A tyrosine on one of the target's helices sat at the heart of this site, surrounded by other aromatic side chains and leucines, with basic residues at the edges. The target was the topology modulation protein from Listeria (possibly just one domain of it), and the binder was a 78-residue minibinder. Every structure and binding outcome here came from computation rather than experiment.

Target sequence: MPKLNIIGPPGSGKSTLARKLGKAIQISPTHLDALYFKPGWVETSKQELCEKVQQLILEKEDWIIEGNYTATWSMRFAEADLTVFLDLPRYTYFYRVLKRSLFSLGKVRPDSAPGCPERIDFSFYKYVLDYPKKRADILKRLAEIPDGKRIVLQSKLEIERFLIEYSETSN

Starting binder: NMSEEELEILERRAVKAYRIYQKSKNPKRKKRALKFLRKARKKLAEHFGDDDVLEDDDFTDEDYEEFAKELDELDDDD

In silico complex, binder last:
Amino acid sequence: MPKLNIIGPPGSGKSTLARKLGKAIQISPTHLDALYFKPGWVETSKQELCEKVQQLILEKEDWIIEGNYTATWSMRFAEADLTVFLDLPRYTYFYRVLKRSLFSLGKVRPDSAPGCPERIDFSFYKYVLDYPKKRADILKRLAEIPDGKRIVLQSKLEIERFLIEYSETSN
Amino acid sequence: NMSEEELEILERRAVKAYRIYQKSKNPKRKKRALKFLRKARKKLAEHFGDDDVLEDDDFTDEDYEEFAKELDELDDDD
């Protein structure tokens, strides 16, 4: 039974893939935003988040953890059977963020932290624009993981194929 | 399909329009900014071949280009 990481930038579809995989293999995914934020987008601490992640990894034989939070990567990469990086073109995730923002003005999404309505601010847009450098850093870190324990998915079609194939081989 | 340069320009304009939508005290300007963002989203949907269901409105291509010129005259924020 698997131990899965899903990482990628905001708007890459991490939460959606985590939920679809979780349904397919009957594991409730852990969304790191839900552990890090309290209602009203009040942050906890990176240390508290890492402690919660460490506890989860020690207690559960199988897990799906989605979210970046680079402070958590060392333990997550070491313990995972597979780490999935959603590496879509930057304008794809900019489009997805814009699309959500026009539907979600003041509404709460299912994959958001409890009590945290969807919103866009300028720091979020800056993150999207700085993505090429962040992507290079992510790829460098992923290269430290053995080939059989990492996968990079670069299109919607590749994500759909992965989901189908993973669900079939897990049965 | 848009070139990478055209996508960068569209993205910059969309950021400016979103700032206006959130911060302007002028209701007409906020409404134009929202309509600009809806049309920008539609242009991106066409570029990516996404089946994005947005209702048509009375915001023409001419209205879009006129507002785009206003956005280009604004300073970029850091």

That tyrosine was the target's Y95, and the binder's second helix and following loop met it with L44, A45, F48, D50 and D52. Nearby, binder L37 and R41 leaned on target L102. On the first helix, L7, E11, A14 and V15 covered target Y91, F94 and Y125, while Y18 and Y21 reached target loop residues I120 and L105. Throughout, residues numbered 90 or higher belong to the target, and all substitutions were in the binder. Each variant was built on and compared with the best design so far, which I call the parent.

In the L37D+A45V variant, predicted recognition of the target was poorer. L37 had rested against target L102 and A45 against Y95, but the variant gave no reliable pose to inspect. A carboxylate facing a leucine is costly to bury, and a branched valine could have crowded the tyrosine. Either might explain the loss.

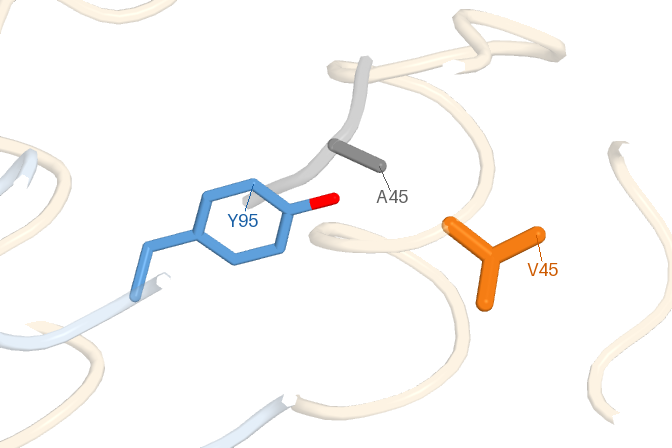
Binder A45V beside target Y95, with the variant overlaid on the earlier pose; close-ups show the old side chain in gray, the new one in orange and target residues in blue. Dashes in these pictures mark polar contacts in a single prediction; a bond that most other predictions lack is treated as absent in the text.

With Y18A+L37F, the binder ranked above the parent in predicted binding. Position 18 on the first helix gave up target I120 and, as alanine, sat against Y125. F37 kept L102 and added L98, I120 and Y125, while binder V15 gained F94, F122 and L129. Removing the tyrosine may have let the helix settle closer, though the substitutions could not be credited separately. This became the parent.

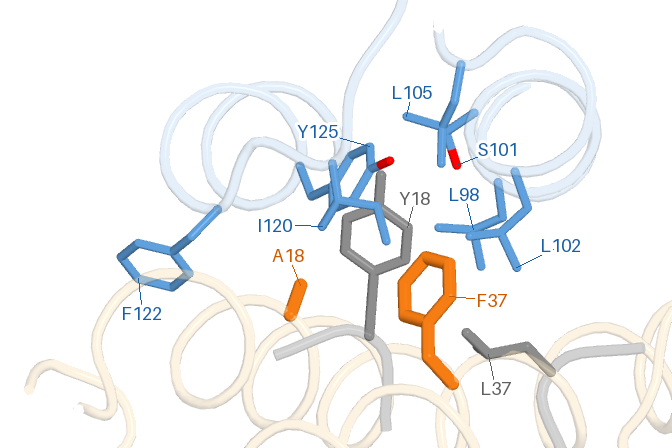
Binder Y18A+L37F among target L98, L102, I120 and Y125.

Honestly, the R41Q mutant looked like an improvement in the predictions. The arginine on the second helix had stretched across target L98, K99, L102 and F103 and hydrogen bonded to the K99 backbone. Glutamine lost that bond but touched Y95, K99 and L102, and binder D52 gained a salt bridge to K99. Taking a positive charge away from beside that lysine plausibly helped. Q41 was carried forward.

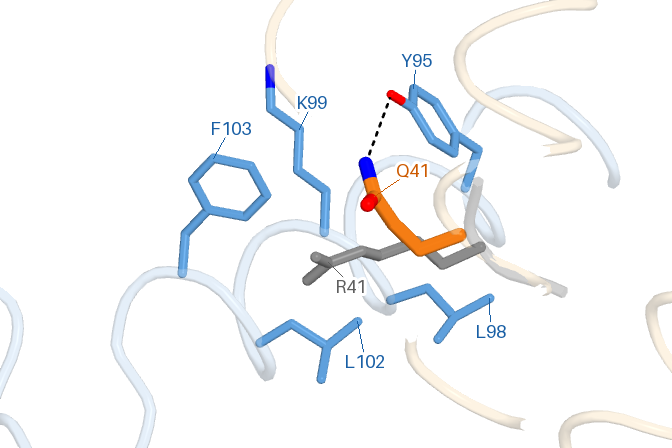
Binder R41Q with target Y95, L98, K99, L102 and F103.

Engineered into the parent, A18L+Y21K was predicted to loosen binding sharply. A18 had nestled against target Y125 and Y21 against I120, and no dependable pose emerged once they were replaced. Leucine may have been too bulky, or lysine a poor substitute for a ring covering an isoleucine.

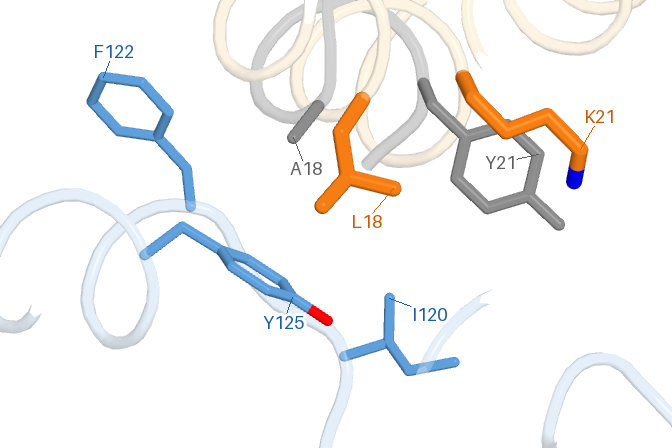
Binder A18L+Y21K near target I120, F122 and Y125.

Owing to R19K+F48Y, the modelled complex weakened. K19 touched target F122 just as the arginine had, and Y48, on the second helix, kept the phenylalanine's partners Y91 and Y95. Elsewhere, binder L7 lost Y91 and Q41 lost K99. The added hydroxyl may have nudged the helices, but such similar contacts explained little. The parent stayed.

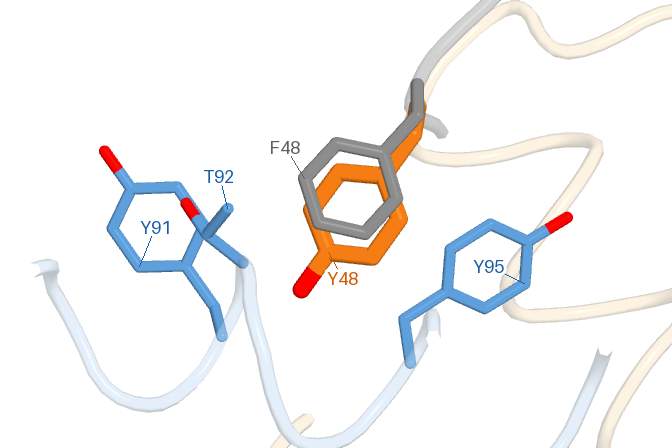
Binder F48Y against target Y91, T92 and Y95.

In the R19K+L44Y variant, predicted recognition was essentially intact. K19 again stayed with target F122. Where L44 had touched only Y95, the tyrosine added F94, L98 and a hydrogen bond to the Y91 backbone, while binder V15 lost K126 and Q41 lost K99. With no net gain, neither substitution was kept. The result cast suspicion on F48Y in the previous variant, unless Y44 was masking a cost of K19.

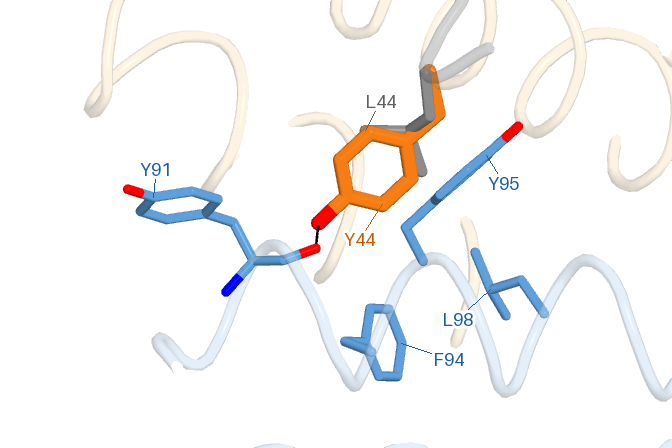
Binder L44Y among target Y91, F94, Y95 and L98.

With Q22F+D52S, the binder was expected to rank far below the parent. Q22 on the first helix had hydrogen bonded to the backbone of target F122, and loop residue D52 had paired with K99 and touched F103. There was no trustworthy pose for the variant. Phenylalanine cannot make that hydrogen bond and serine carries no charge, so two polar anchors were probably lost together.

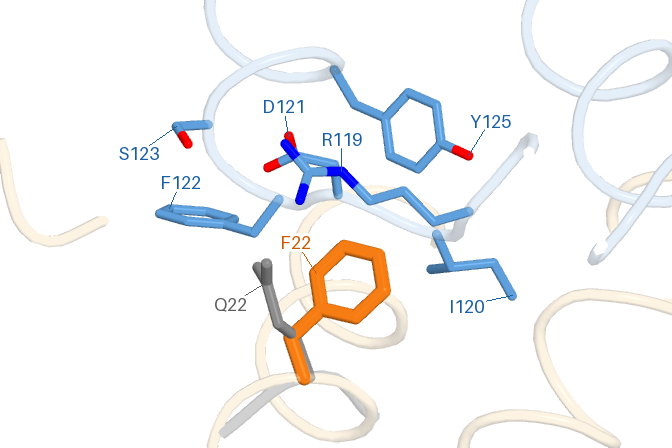
Binder Q22F near target D121, F122 and S123, with the variant overlaid on the earlier pose.

The E11M mutant looked like a big step backward in the predictions. E11 had formed a salt bridge with target R90 and touched F94 and L129. Methionine lay against Y91, F94 and L98 instead, and binder E8 took over the salt bridge. That seemed a reasonable trade, but farther along the helix V15 lost K126, A18 lost Y125 and Q22 lost its bond to the F122 backbone. The damage may have come from that end.

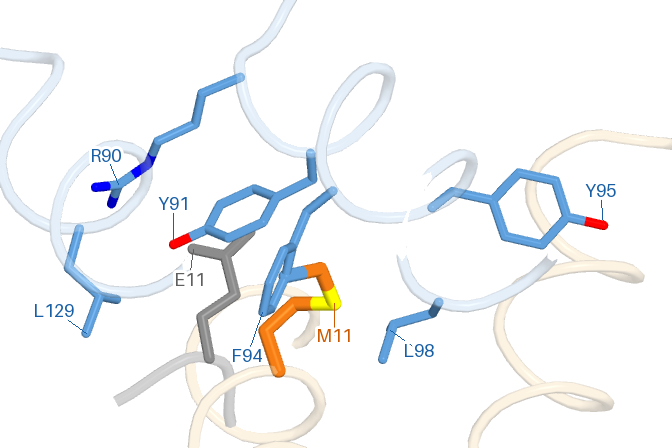
Binder E11M with target R90, Y91, F94, L98 and L129.

Engineered into the same parent, E11M+Q22E tightened predicted binding. M11 lay against target R90, Y91 and F94, and binder E8 again paired with R90. This time position 22 kept its hydrogen bond to the F122 backbone, despite bringing a negative charge near target D121. Since E11M alone had fared badly, Q22E made the difference in this background, perhaps because a carboxylate is a strong acceptor for a backbone NH. Both substitutions went into the new parent.

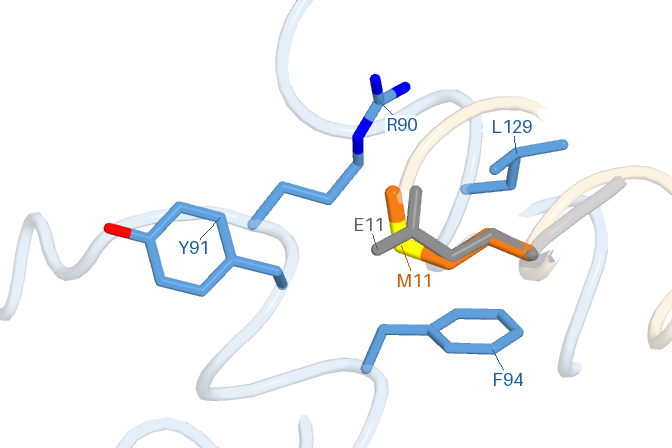
Binder E11M beside target R90, Y91, F94 and L129.

Owing to E8W, the computed complex weakened greatly. Tryptophan replaced the salt bridge to target R90 with nonpolar contact to R90, F94 and V128, and the binder shifted. M11 came off R90, A14 off F94 and V15 off K126. With position 11 now neutral, E8 had presumably become the arginine's essential partner, and the large ring may also have displaced the helix.

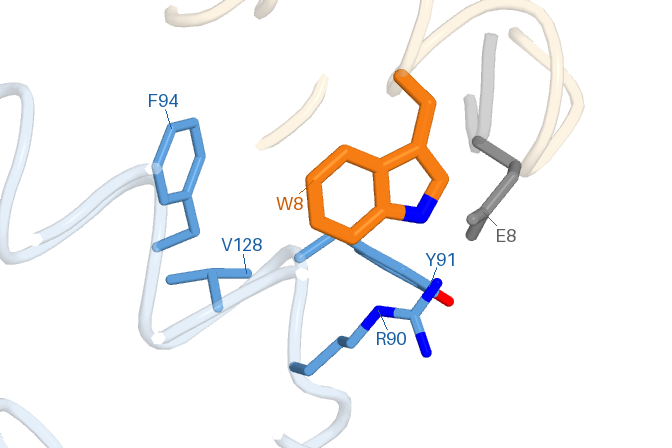
Binder E8W against target R90, F94 and V128.

In the R19L+A45V variant, predicted recognition was much poorer. L19 still met target F122, but position 45 moved from Y95 to K99. Binder D50 also slipped off the Y95 ring, and F37 lost L102. Both variants containing V45 had now lost ground, which suggested little spare room beside Y95, although valine was never tested alone.

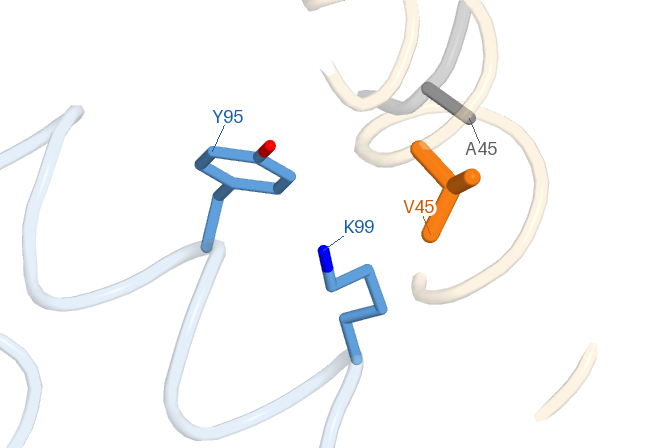
Binder A45V near target Y95 and K99.

With D78A, the binder ranked alongside the parent in predicted binding. The C-terminal aspartate had made no consistent contact, and alanine only grazed target F122. The end of the tail apparently mattered little, and the parent was retained.

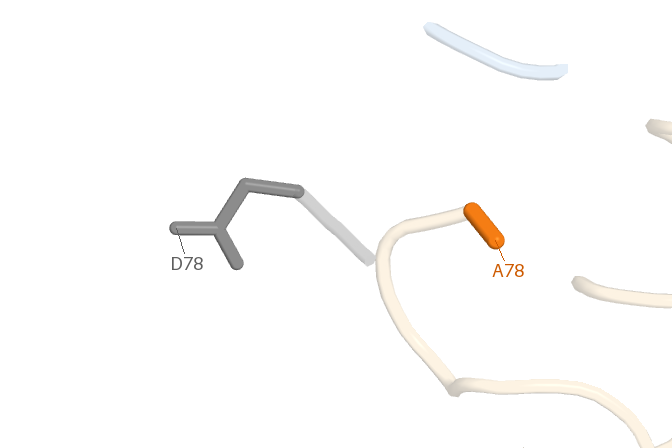
Binder D78A, with the old binder overlaid on the new pose and no target residue near enough to draw.

Honestly, the A18Y+Q41Y mutant looked like a major predicted setback. Y18 left the alanine's partners, target F122 and Y125, for L105 and I120. Y41 hydrogen bonded to Y95 and reached F103 but gave up L98. Along the first helix, M11 lost R90, A14 lost F94 and V15 lost K126, as if the added bulk had levered that helix out of place.

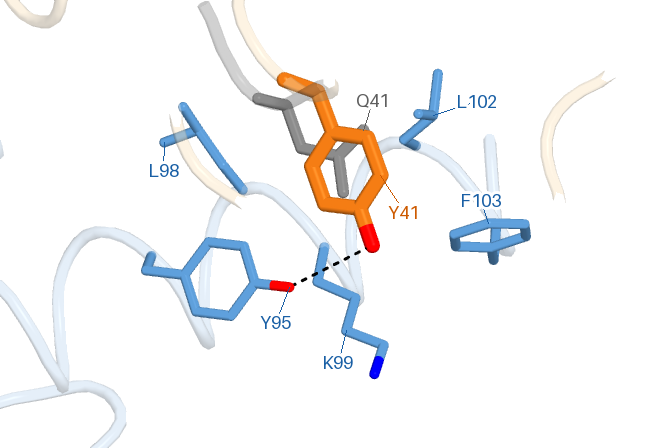
Binder Q41Y among target Y95, L98, K99, L102 and F103.

Engineered into the parent, A18Y+F48Y loosened modelled binding severely. Y18 again abandoned target F122 and Y125, touching only I120. Y48 stayed against Y95 and hydrogen bonded to the backbones of Y91 and T92, but binder V15, R19 and Y21 lost K126, F122 and I120, respectively. The new hydrogen bonds evidently could not rescue the pair, and neither tyrosine could be blamed alone.

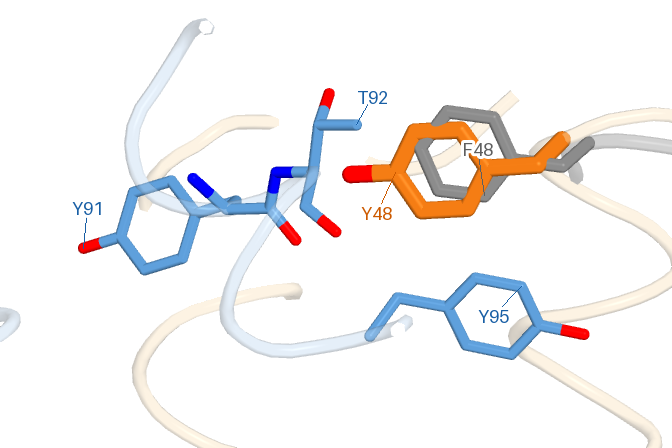
Binder F48Y with target Y91, T92 and Y95.

Owing to V15A+V53G, the predicted complex became weaker. V15 had sat among target F94, F122, Y125, K126 and L129, whereas alanine merely brushed F122, Y125 and L129. Loop position 53 hardly reached F103 either way, but its neighbour D52 lost the salt bridge to K99. An underfilled pocket was the obvious suspect, though glycine may also have slackened the loop.

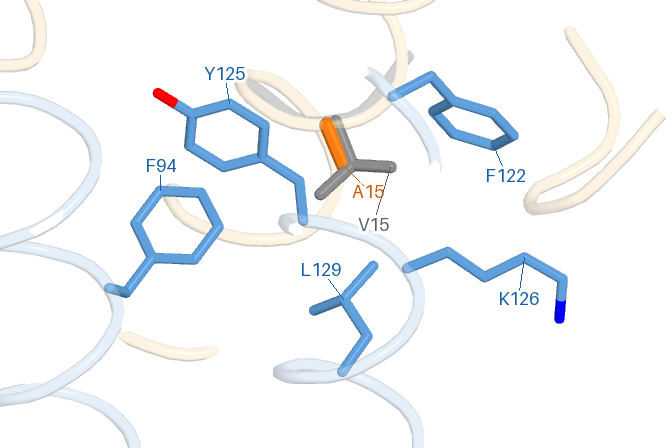
Binder V15A among target F94, F122, Y125, K126 and L129.

In the A18L+Q41L variant, computed recognition was far poorer. L18 kept target Y125 but traded F122 for I120, and binder F37 lost Y125. L41 retained Y95, L98 and L102 but not K99, and D52 lost its salt bridge there too. Crowding at 18 and the loss of a polar group beside the lysine were both plausible causes. The parent stood.

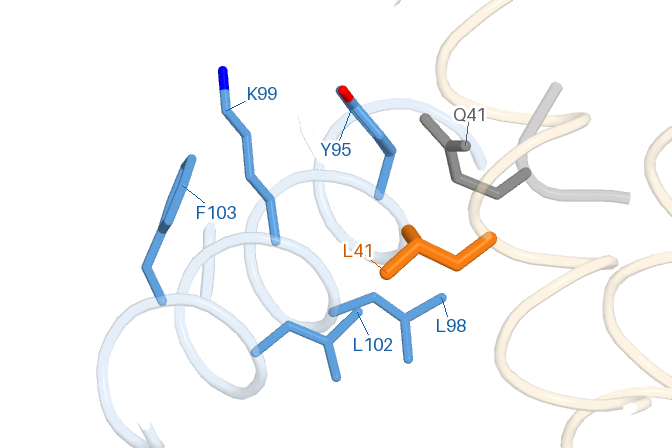
Binder Q41L with target Y95, L98, K99, L102 and F103.

With F37L, the binder ranked above the parent in predicted binding. Restoring the original leucine kept target L102 and I120 and released L98 and Y125, while binder Q41 gained F103. The contacts alone did not explain the gain, though a smaller side chain may have let the second helix seat more comfortably. It also hinted that Y18A had driven the earlier Y18A+L37F improvement, although the background had changed since. L37 was kept.

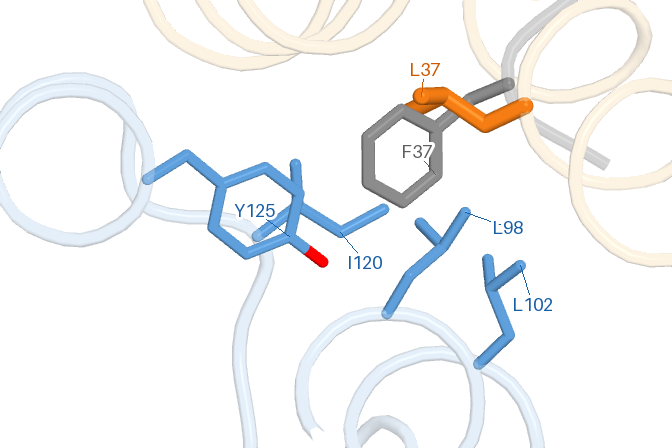
Binder F37L near target L98, L102, I120 and Y125.

That made it the best design overall. It differed from the start by E11M+Y18A+Q22E+R41Q, and its predicted binding was far better, with a confidently modelled interface.

Final binder: NMSEEELEILMRRAVKAARIYEKSKNPKRKKRALKFLRKAQKKLAEHFGDDDVLEDDDFTDEDYEEFAKELDELDDDD

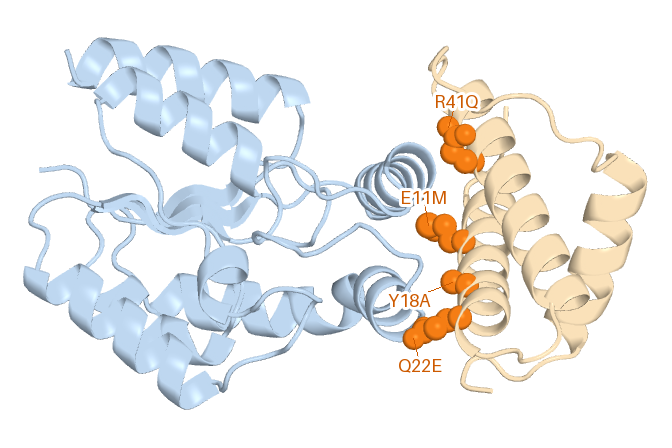
The final complex, with the target in pale blue, the binder in pale orange and side chains that differ from the start as orange spheres.

For this target, the predictions favored a close-fitting hydrophobic face with polar anchors at its edges. On the first helix, that meant valine at 15 filling the pocket around target F94, F122 and Y125, alanine at 18 against Y125, and tyrosine at 21 over I120. Glutamate at 8 paired with R90, and glutamate at 22 held the F122 backbone. Methionine at 11 covered Y91 and F94, but paid off only alongside E22.

On the second helix, the predictions favored leucine at 37 against target L102 and a neutral, polar glutamine at 41 between Y95 and K99. L44, A45 and F48 enclosed Y95, and loop residues D50 and D52 offered acidic partners to K99.

The main things to avoid were tryptophan at 8 and, on the evidence of paired substitutions only, larger residues at 18 or 45, alanine at 15, tyrosine at 48, and removal of the polar anchors at 22 and 52. Touching more of the target was no guarantee of better predicted binding, especially when the existing contacts shifted to make room.